Side-chain replacements in a nanobody designed against a Hymenobacter ParB N-terminal domain-containing protein

The starting design is a 117-residue nanobody, modelled against the N-terminal tail and a helical patch of a ParB N-terminal domain-containing protein from Hymenobacter. All structures and binding changes here are computational predictions, not observations. Numbering runs sequentially along each chain shown, rather than following an antibody scheme.

Target sequence: MSDDYKIKWLKKPKKHDYKAATTYLSLLYKADLAKQMVKELEETSSSDFQAKDIFRASALPMLDTGNRYVEQEYNKITRGEKLAPLLLVRDSANTKVTIADGYHRLCAVYAVNEDAAIRCKIV

Starting nanobody: DVQLVESGGGVVQPGGSLRLSCVASGYTSGINVTGWYRQAPGKEREKVAHITKLGFTVYADSAKGRFTISRDESKNTVYLQMNSLRPEDTAAYYCRAYIVSIQRGYWGQGTLVTVSS

Structure prediction before any mutation:
Amino acid sequence: MSDDYKIKWLKKPKKHDYKAATTYLSLLYKADLAKQMVKELEETSSSDFQAKDIFRASALPMLDTGNRYVEQEYNKITRGEKLAPLLLVRDSANTKVTIADGYHRLCAVYAVNEDAAIRCKIV
Amino acid sequence: DVQLVESGGGVVQPGGSLRLSCVASGYTSGINVTGWYRQAPGKEREKVAHITKLGFTVYADSAKGRFTISRDESKNTVYLQMNSLRPEDTAAYYCRAYIVSIQRGYWGQGTLVTVSS
Repeated sequence: MSDDYKIKWLKKPKKHDYKAATTYLSLLYKADLAKQMVKELEETSSSDFQAKDIFRASALPMLDTGNRYVEQEYNKITRGEKLAPLLLVRDSANTKVTIADGYHRLCAVYAVNEDAAIRCKIV
Repeated sequence: DVQLVESGGGVVQPGGSLRLSCVASGYTSGINVTGWYRQAPGKEREKVAHITKLGFTVYADSAKGRFTISRDESKNTVYLQMNSLRPEDTAAYYCRAYIVSIQRGYWGQGTLVTVSS
């Protein structure tokens, strides 16, 4: 069967996505602040940003589908499965955005469509 | 609309090599993904490899290490270099181009590859 490259988004992140974000943010911030950021992410509504802008704001490189986790997310796209929104945190002091969760999903979507809109929650 | 024309198929011995070409015409600037698929007699069509507009490649397990997909943008051509060919690679090979903005895929007519001693 031929692949379908339509990008579909879940309405909300999954519970484990918030846990992953907390773990990652706890490396960058004290645990109580990281937990507060994730609580705010849970309470905020979704926004859309272009993948290219998120890469530029985060200063992160694009990983290709040779990365196992990017490939896993890419396969979800080709099977028509919905992707969880990204979790983003503004780092205004450094004029950057931190991707607290969803970096591999971002890479997979961008590989399909460089002009893609990415569903996100951001604080 | 996009038109795709495959070429380069033929008969080769096991261990041989072939290079398939897929020339696109029409609205080629909108193509996001171009790939090669194959269908052996009595089997379902399966993906072999694809390349995205930005040059990222994906290979089926059966193709990894033996096949290479590439693109020459100036010629609107996508290639599949097939090395170390085996009898199980015998199939009709089809080019497919996909345009995300209109959610449409386009197929070529196919080119036949036969690997036999």

The binder's framework residues Tyr37 and Trp107 lie against target Ser2, and its Lys47 forms a salt bridge with target Asp3. Arg96 in CDR3 hydrogen-bonds to the Asp3 backbone, while binder Val33 and Tyr98 rest on target Tyr5. CDR2 covers the helical patch, meeting target Tyr74, Tyr110 and Ala111.

With L54I/Y98F, the binder's predicted hold on the target tightens. In CDR2, Ile54 keeps leucine's contact with target Tyr110 and also reaches Ala111. In CDR3, Phe98 lacks the hydroxyl that bonded to target Asp4, but lies against both Asp4 and Tyr5. Closer nonpolar packing may outweigh the lost bond, though neither replacement can be credited alone. Both are carried forward.

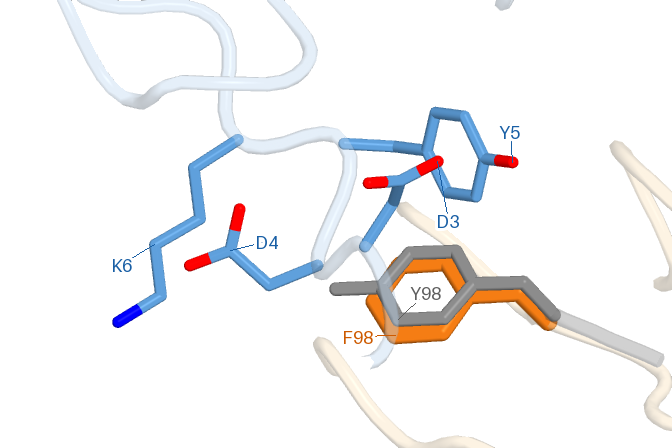
Y98F near target Asp3, Asp4, Tyr5 and Lys6, with the old side chain gray, the new one orange and target residues blue. Dashes in these pictures mark polar contacts in a single prediction; the discussion ignores those that don't recur across predictions.

The N32D/F98M mutant is built from the best design so far and is predicted to be a much weaker binder. It has no reliable pose, so explanations are tentative. Asn32 in CDR1 bonded to the backbone of target Val112, and aspartate cannot donate a hydrogen bond as an amide can. Methionine also removes the flat ring beside target Tyr5.

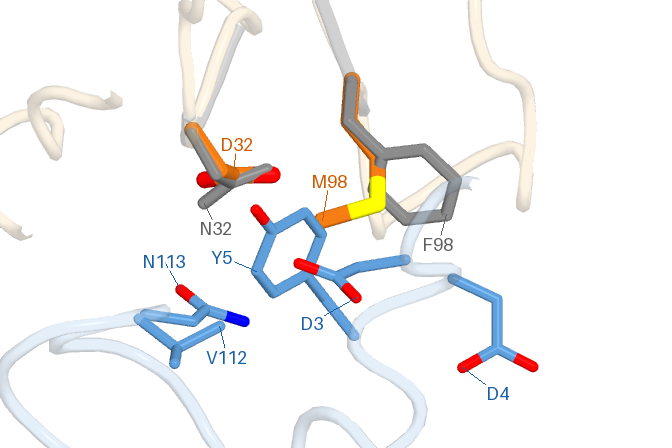
F98M and N32D, overlaid on the earlier design's pose, near target Asp4, Tyr5 and Val112.

With V33L/F56W/T57I/F98P, predicted affinity falls sharply, and the binder cannot be placed with confidence. Phe56 in CDR2 sat among target Met62, Asp64, Thr65, Tyr74 and Ala111, where tryptophan may be too large. Leu33 and Pro98 alter the surface facing target Tyr5, while Ile57 replaces a threonine that only grazed target Thr65. The cause cannot be singled out.

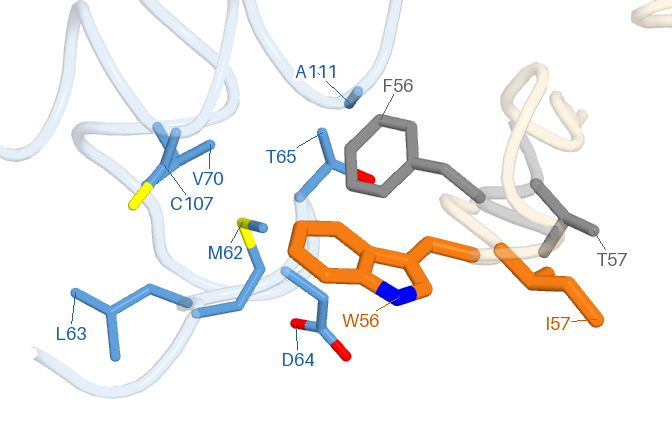
F56W and T57I near target Met62, Asp64, Thr65 and Ala111.

Predicted affinity for the T52N/I54K/V58F/F98Y mutant drops steeply, leaving no dependable pose. Thr52 in CDR2 both touched target Ala111 and bonded to its backbone, a pairing that asparagine's different shape may not reproduce. Lys54 puts a charge into a nonpolar contact, Phe58 adds bulk beside target Tyr74, and Tyr98 restores the starting hydroxyl.

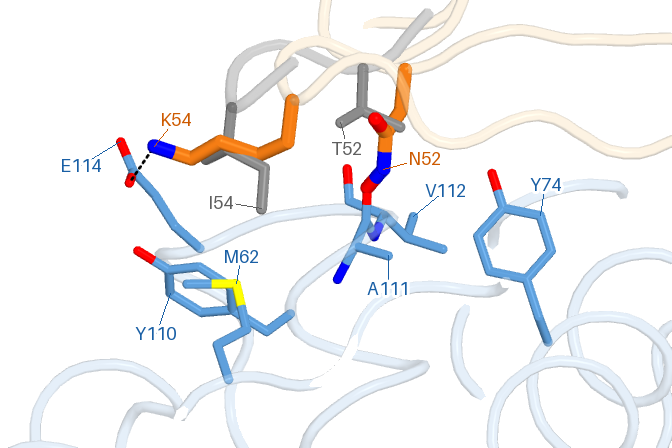
I54K and T52N near target Tyr110, Ala111 and Val112.

With F56H/F98Y, the modelled hold loosens greatly, and no convincing pose emerges. Histidine is smaller and more polar than Phe56 and may fill its pocket poorly. The starting design accommodated Tyr98, which casts some suspicion on His56, although this pair does not isolate it.

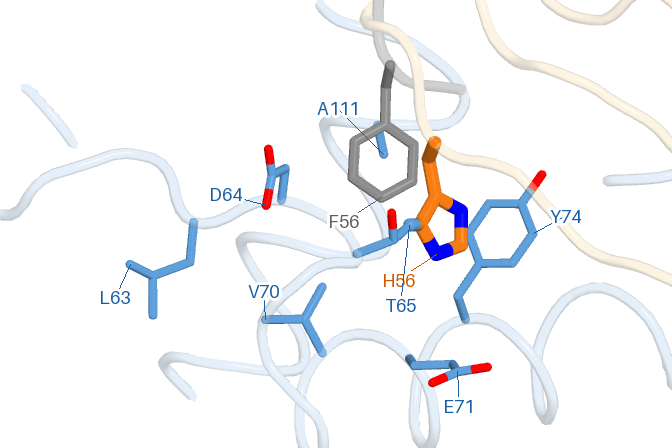
F56H near target Asp64, Thr65, Tyr74 and Ala111.

The N32Q/T52Y mutant is predicted to be weaker than the best design so far. The longer Gln32 loses the bond to the target's Val112 backbone and only brushes that region. Tyr52 gives up the Ala111 backbone bond, spreading across target Tyr5, Tyr74, Ala111 and Val112 and bonding to Tyr74, while binder His50 loses its contact with Tyr74. The broader contact apparently does not repay what is displaced.

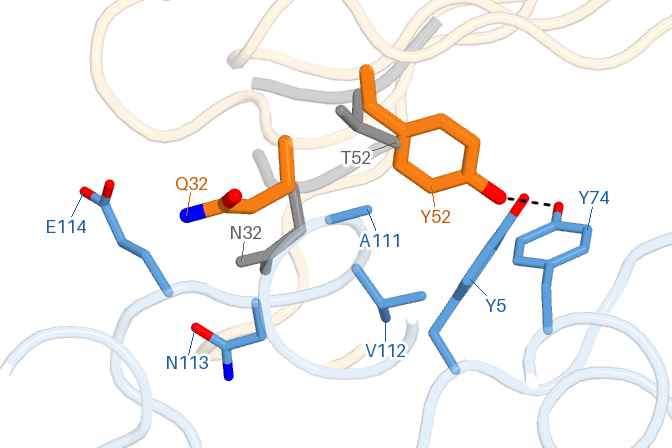
T52Y and N32Q near target Tyr5, Tyr74, Ala111 and Val112.

With T57I, predicted affinity rises. Where threonine scarcely met target Thr65, isoleucine rests against it and forms a backbone hydrogen bond. Binder Gly55 also bonds to Thr65, and binder Val58 and Lys64 engage target Glu71, the lysine through a salt bridge, although binder His50 loses some packing. The larger nonpolar side chain seems to seat CDR2 better against this loop. Ile57 is kept.

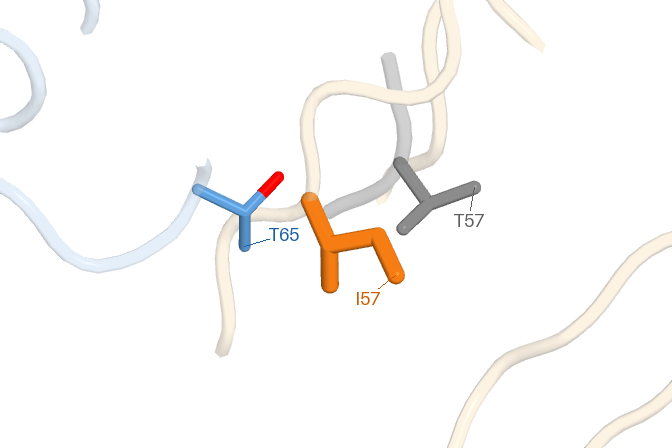
T57I beside target Thr65.

Predicted affinity for G30D/I54K goes down markedly. Position 30 in CDR1 makes no lasting contact before or after. Lys54 gains a salt bridge to target Glu114 but loses isoleucine's contact with Met62, and the neighboring CDR2 residues lose some of their grip on target Thr65 and Glu71. The bridge may not cover the cost of placing a charge by a nonpolar patch, though Asp30 could also contribute.

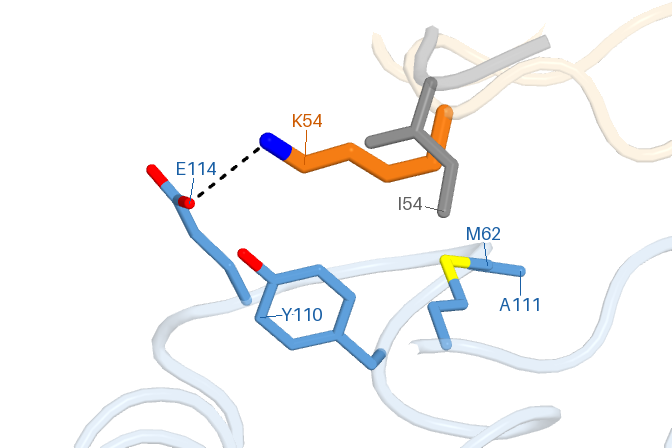
I54K near target Met62, Tyr110, Ala111 and Glu114.

With T52N/F98Y, the predicted hold becomes far looser, with no trustworthy pose. These replacements appeared together earlier and fare just as badly without Lys54 and Phe58. Disturbing Thr52's fit against target Ala111 is a plausible cause, but the hydroxyl added beside target Asp4 and Tyr5 cannot be cleared.

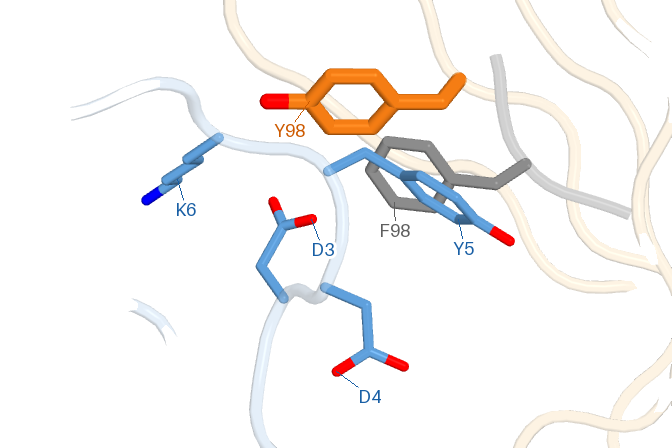
F98Y near target Asp3, Asp4, Tyr5 and Lys6.

The V33F/F98N mutant comes out as a much weaker predicted binder, and its placement is uncertain. Both original side chains lay against target Tyr5. Phenylalanine may crowd the space valine occupied, while the small, polar asparagine offers little to replace the ring at 98.

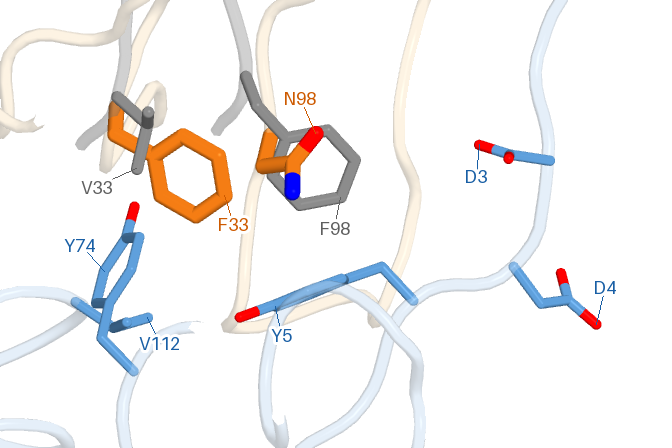
V33F and F98N near target Asp4, Tyr5 and Tyr74.

With T52I/I57S/V58I/F98Y, computed affinity falls a long way, again without a reliable pose. Ile52 lacks the hydroxyl available for bonding to target Ala111, and Ser57 removes much of the surface that met target Thr65. Either could matter, but their effects cannot be separated from those of Ile58 and Tyr98.

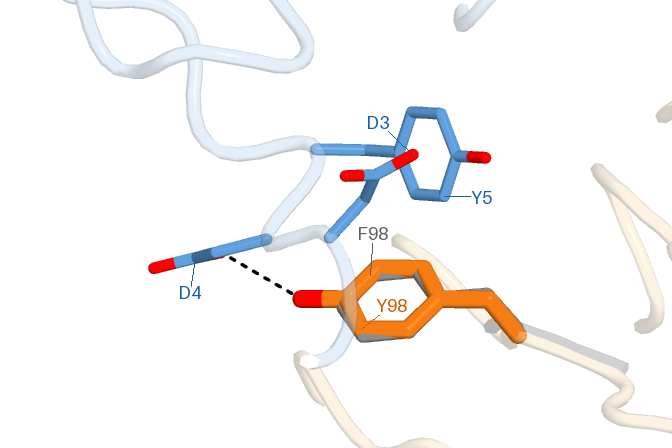
F98Y near target Asp3, Asp4 and Tyr5.

Predicted affinity for I54V stays about the same. Valine still covers target Tyr110 and Ala111 but no longer reaches Met62. Some CDR2 contacts with target Thr65 and Glu71 fade, while binder His50 regains packing on target Tyr5 and Tyr74. The changes appear to balance, suggesting that either branched side chain serves. Ile54 stays.

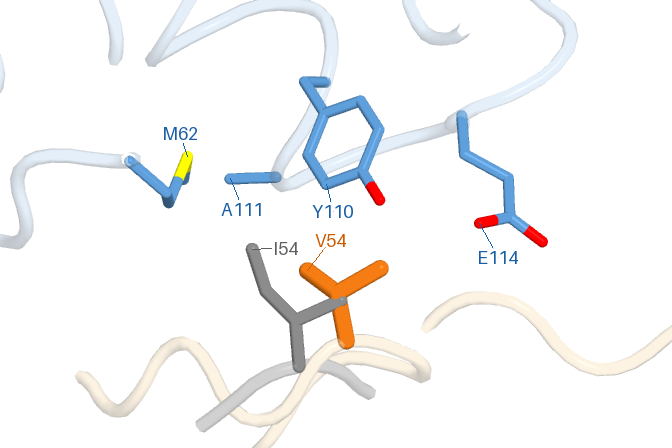
I54V near target Met62, Tyr110 and Ala111.

With H50V/R96K, the modelled hold tightens. His50 in CDR2 hydrogen-bonded to target Tyr5 and Tyr74, whereas valine simply rests against Tyr74. Lys96 preserves the bond to the target's Asp3 backbone, and binder Gln103 gains one to the Lys6 backbone. The histidine's bonds are evidently dispensable, perhaps because burying its polar ring carried a cost. Both replacements go forward, their separate effects unknown.

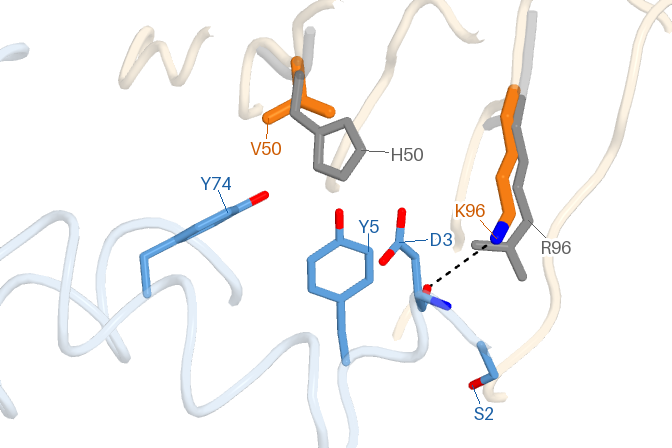
H50V and R96K near target Ser2, Asp3, Tyr5 and Tyr74.

The V58I mutant is predicted to be neither appreciably stronger nor weaker than the best design so far. Isoleucine meets target Glu71 and Tyr74 just as valine did, while binder Lys64 loses its salt bridge to Glu71. The extra carbon finds no new partner, and Val58 is retained.

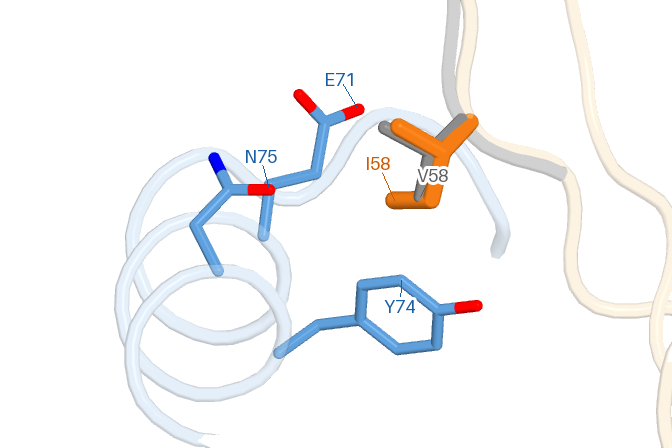
V58I near target Glu71, Tyr74 and Asn75.

With V33I/I57P/K96R/F98L, predicted affinity falls heavily. Ile33 and Leu98 still touch target Tyr5, but Arg96 only skims Asp3, and binder Val50 loses target Tyr74. Pro57 stays against target Thr65 without the backbone hydrogen bond, consistent with proline having no backbone NH to donate. The lost bonds may explain part of the decline.

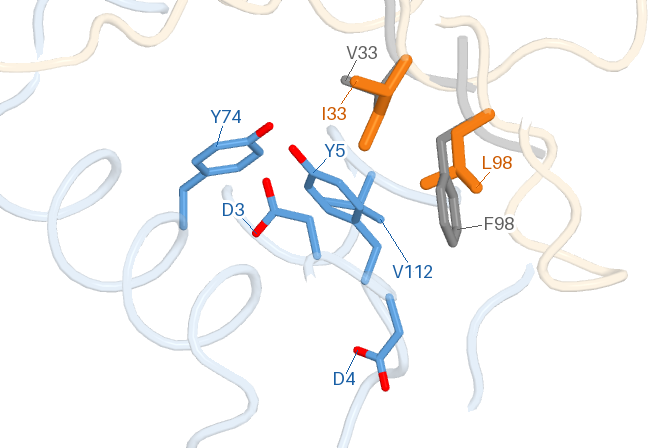
F98L and V33I near target Asp4, Tyr5 and Tyr74.

Predicted affinity for T28V/T34M/V58I/K96R goes up. Neither CDR1 position, 28 or 34, steadily touches the target before or after, and Ile58 keeps the same partners. Arg96 retains the bond to the target's Asp3 backbone and adds contact with Ser2. Binder Tyr37 and Lys47 also close in on these tail residues, though Val50 leaves target Tyr74. A better-seated tail may explain the gain, possibly with indirect help from CDR1. All four replacements are kept.

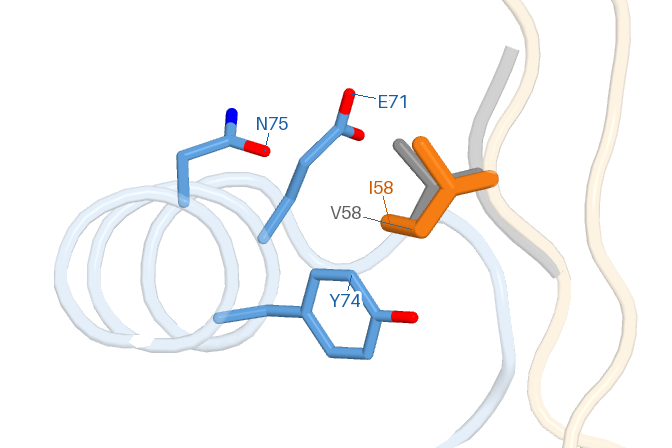
V58I beside target Glu71, Tyr74 and Asn75.

With R96P/Q103R, the predicted hold loosens drastically. Pro96 makes no stable contact where arginine held target Ser2 and Asp3, and binder Tyr37 and Lys47 lose contacts there too. In CDR3, Arg103 gives up glutamine's bond to the target's Tyr5 backbone and brings a positive charge close to target Lys6. Lost anchoring and repulsion probably both count.

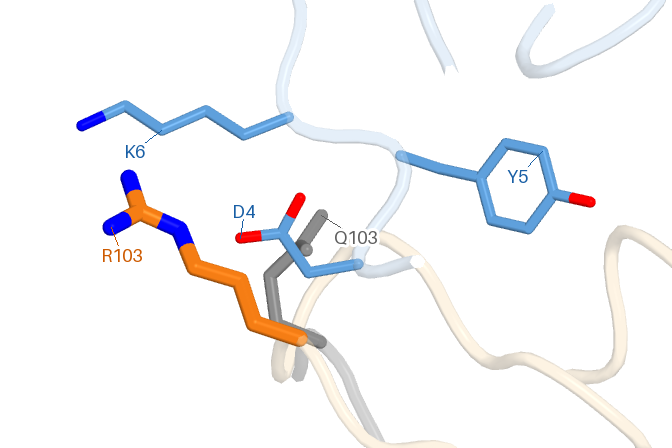
Q103R near target Asp4, Tyr5 and Lys6.

The T52V/Y59G mutant is a far weaker predicted binder than the best design so far and has no credible pose. Valine matches threonine's shape but lacks a hydroxyl to bond with target Ala111. Tyr59 in CDR2 hardly touched target Glu71, yet glycine there could destabilize the binder's own structure, so the missing hydroxyl is only one candidate.

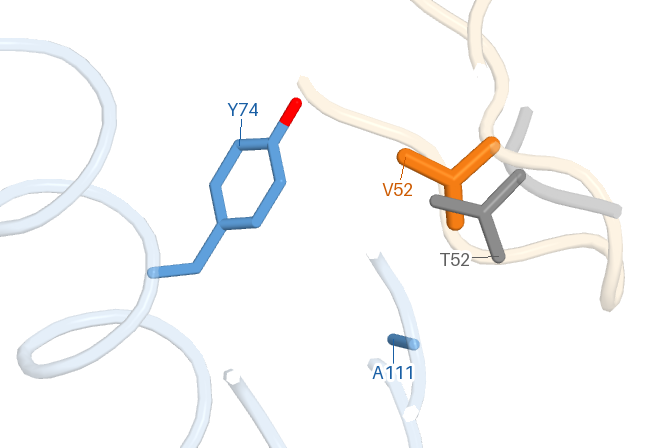
T52V near target Tyr74 and Ala111.

With N32W/V33L/F56N/R96N, modelled affinity falls steeply, and the pose is unresolved. Trp32 removes the amide that bonded to target Val112, and Leu33 reshapes the contact with target Tyr5. Asn56 withdraws the ring from its pocket, while Asn96 may be too short to reach target Asp3. Any of these could contribute.

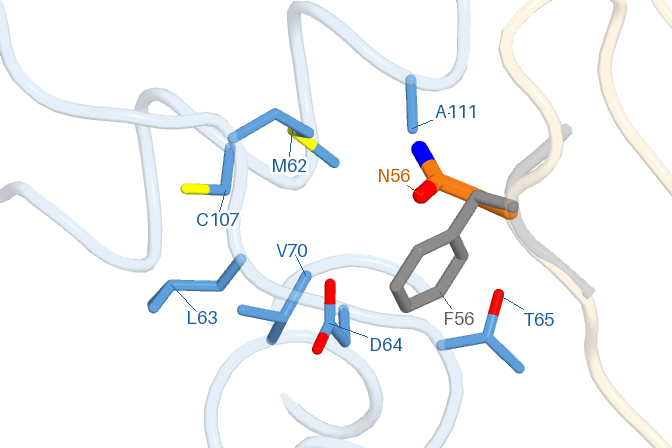
F56N, overlaid on the earlier design's pose, near target Met62, Asp64, Thr65, Val70 and Ala111.

The best design overall carries T28V/T34M/H50V/L54I/T57I/V58I/Y98F, with position 96 back to its original arginine. It is predicted to bind far more strongly than the starting design, and its interface is modelled with confidence.

Final nanobody: DVQLVESGGGVVQPGGSLRLSCVASGYVSGINVMGWYRQAPGKEREKVAVITKIGFIIYADSAKGRFTISRDESKNTVYLQMNSLRPEDTAAYYCRAFIVSIQRGYWGQGTLVTVSS

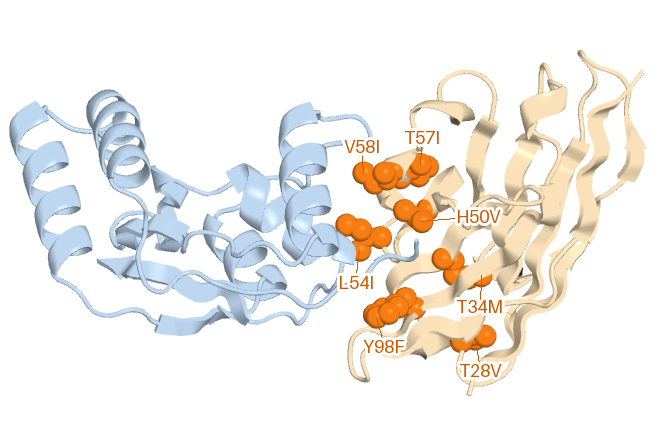
The whole final complex, with the target pale blue, the binder pale orange and side chains that differ from the start as orange spheres.

Against this target, the predictions favor a largely nonpolar CDR2 secured by hydrogen bonds involving the backbone. Binder Phe56 fills the pocket formed by target Met62, Asp64, Thr65, Val70 and Ala111. Isoleucine suits position 57 beside target Thr65, the only gain traced to a single replacement. Isoleucine or valine serves at 54, against target Tyr110 and Ala111, and at 58, against target Glu71 and Tyr74. Small polar side chains, binder Thr52 and Asn32, reach the backbone of target Ala111 and Val112.

Along the target's tail, the predictions favor binder Val33 and Phe98 against Tyr5, a long basic side chain at 96 for Asp3, and neutral Gln103 beside Lys6. Framework Tyr37, Lys47 and Trp107 support this grip, while position 50 does not need its histidine.

They argue against proline at 57 or 96, positive charge at 54 or 103, and replacing Asn32, Val33, Thr52, Phe56 or Phe98. These cautions all come from combined replacements, many without a reliable pose, so they mark risky positions without establishing the cost of any one change.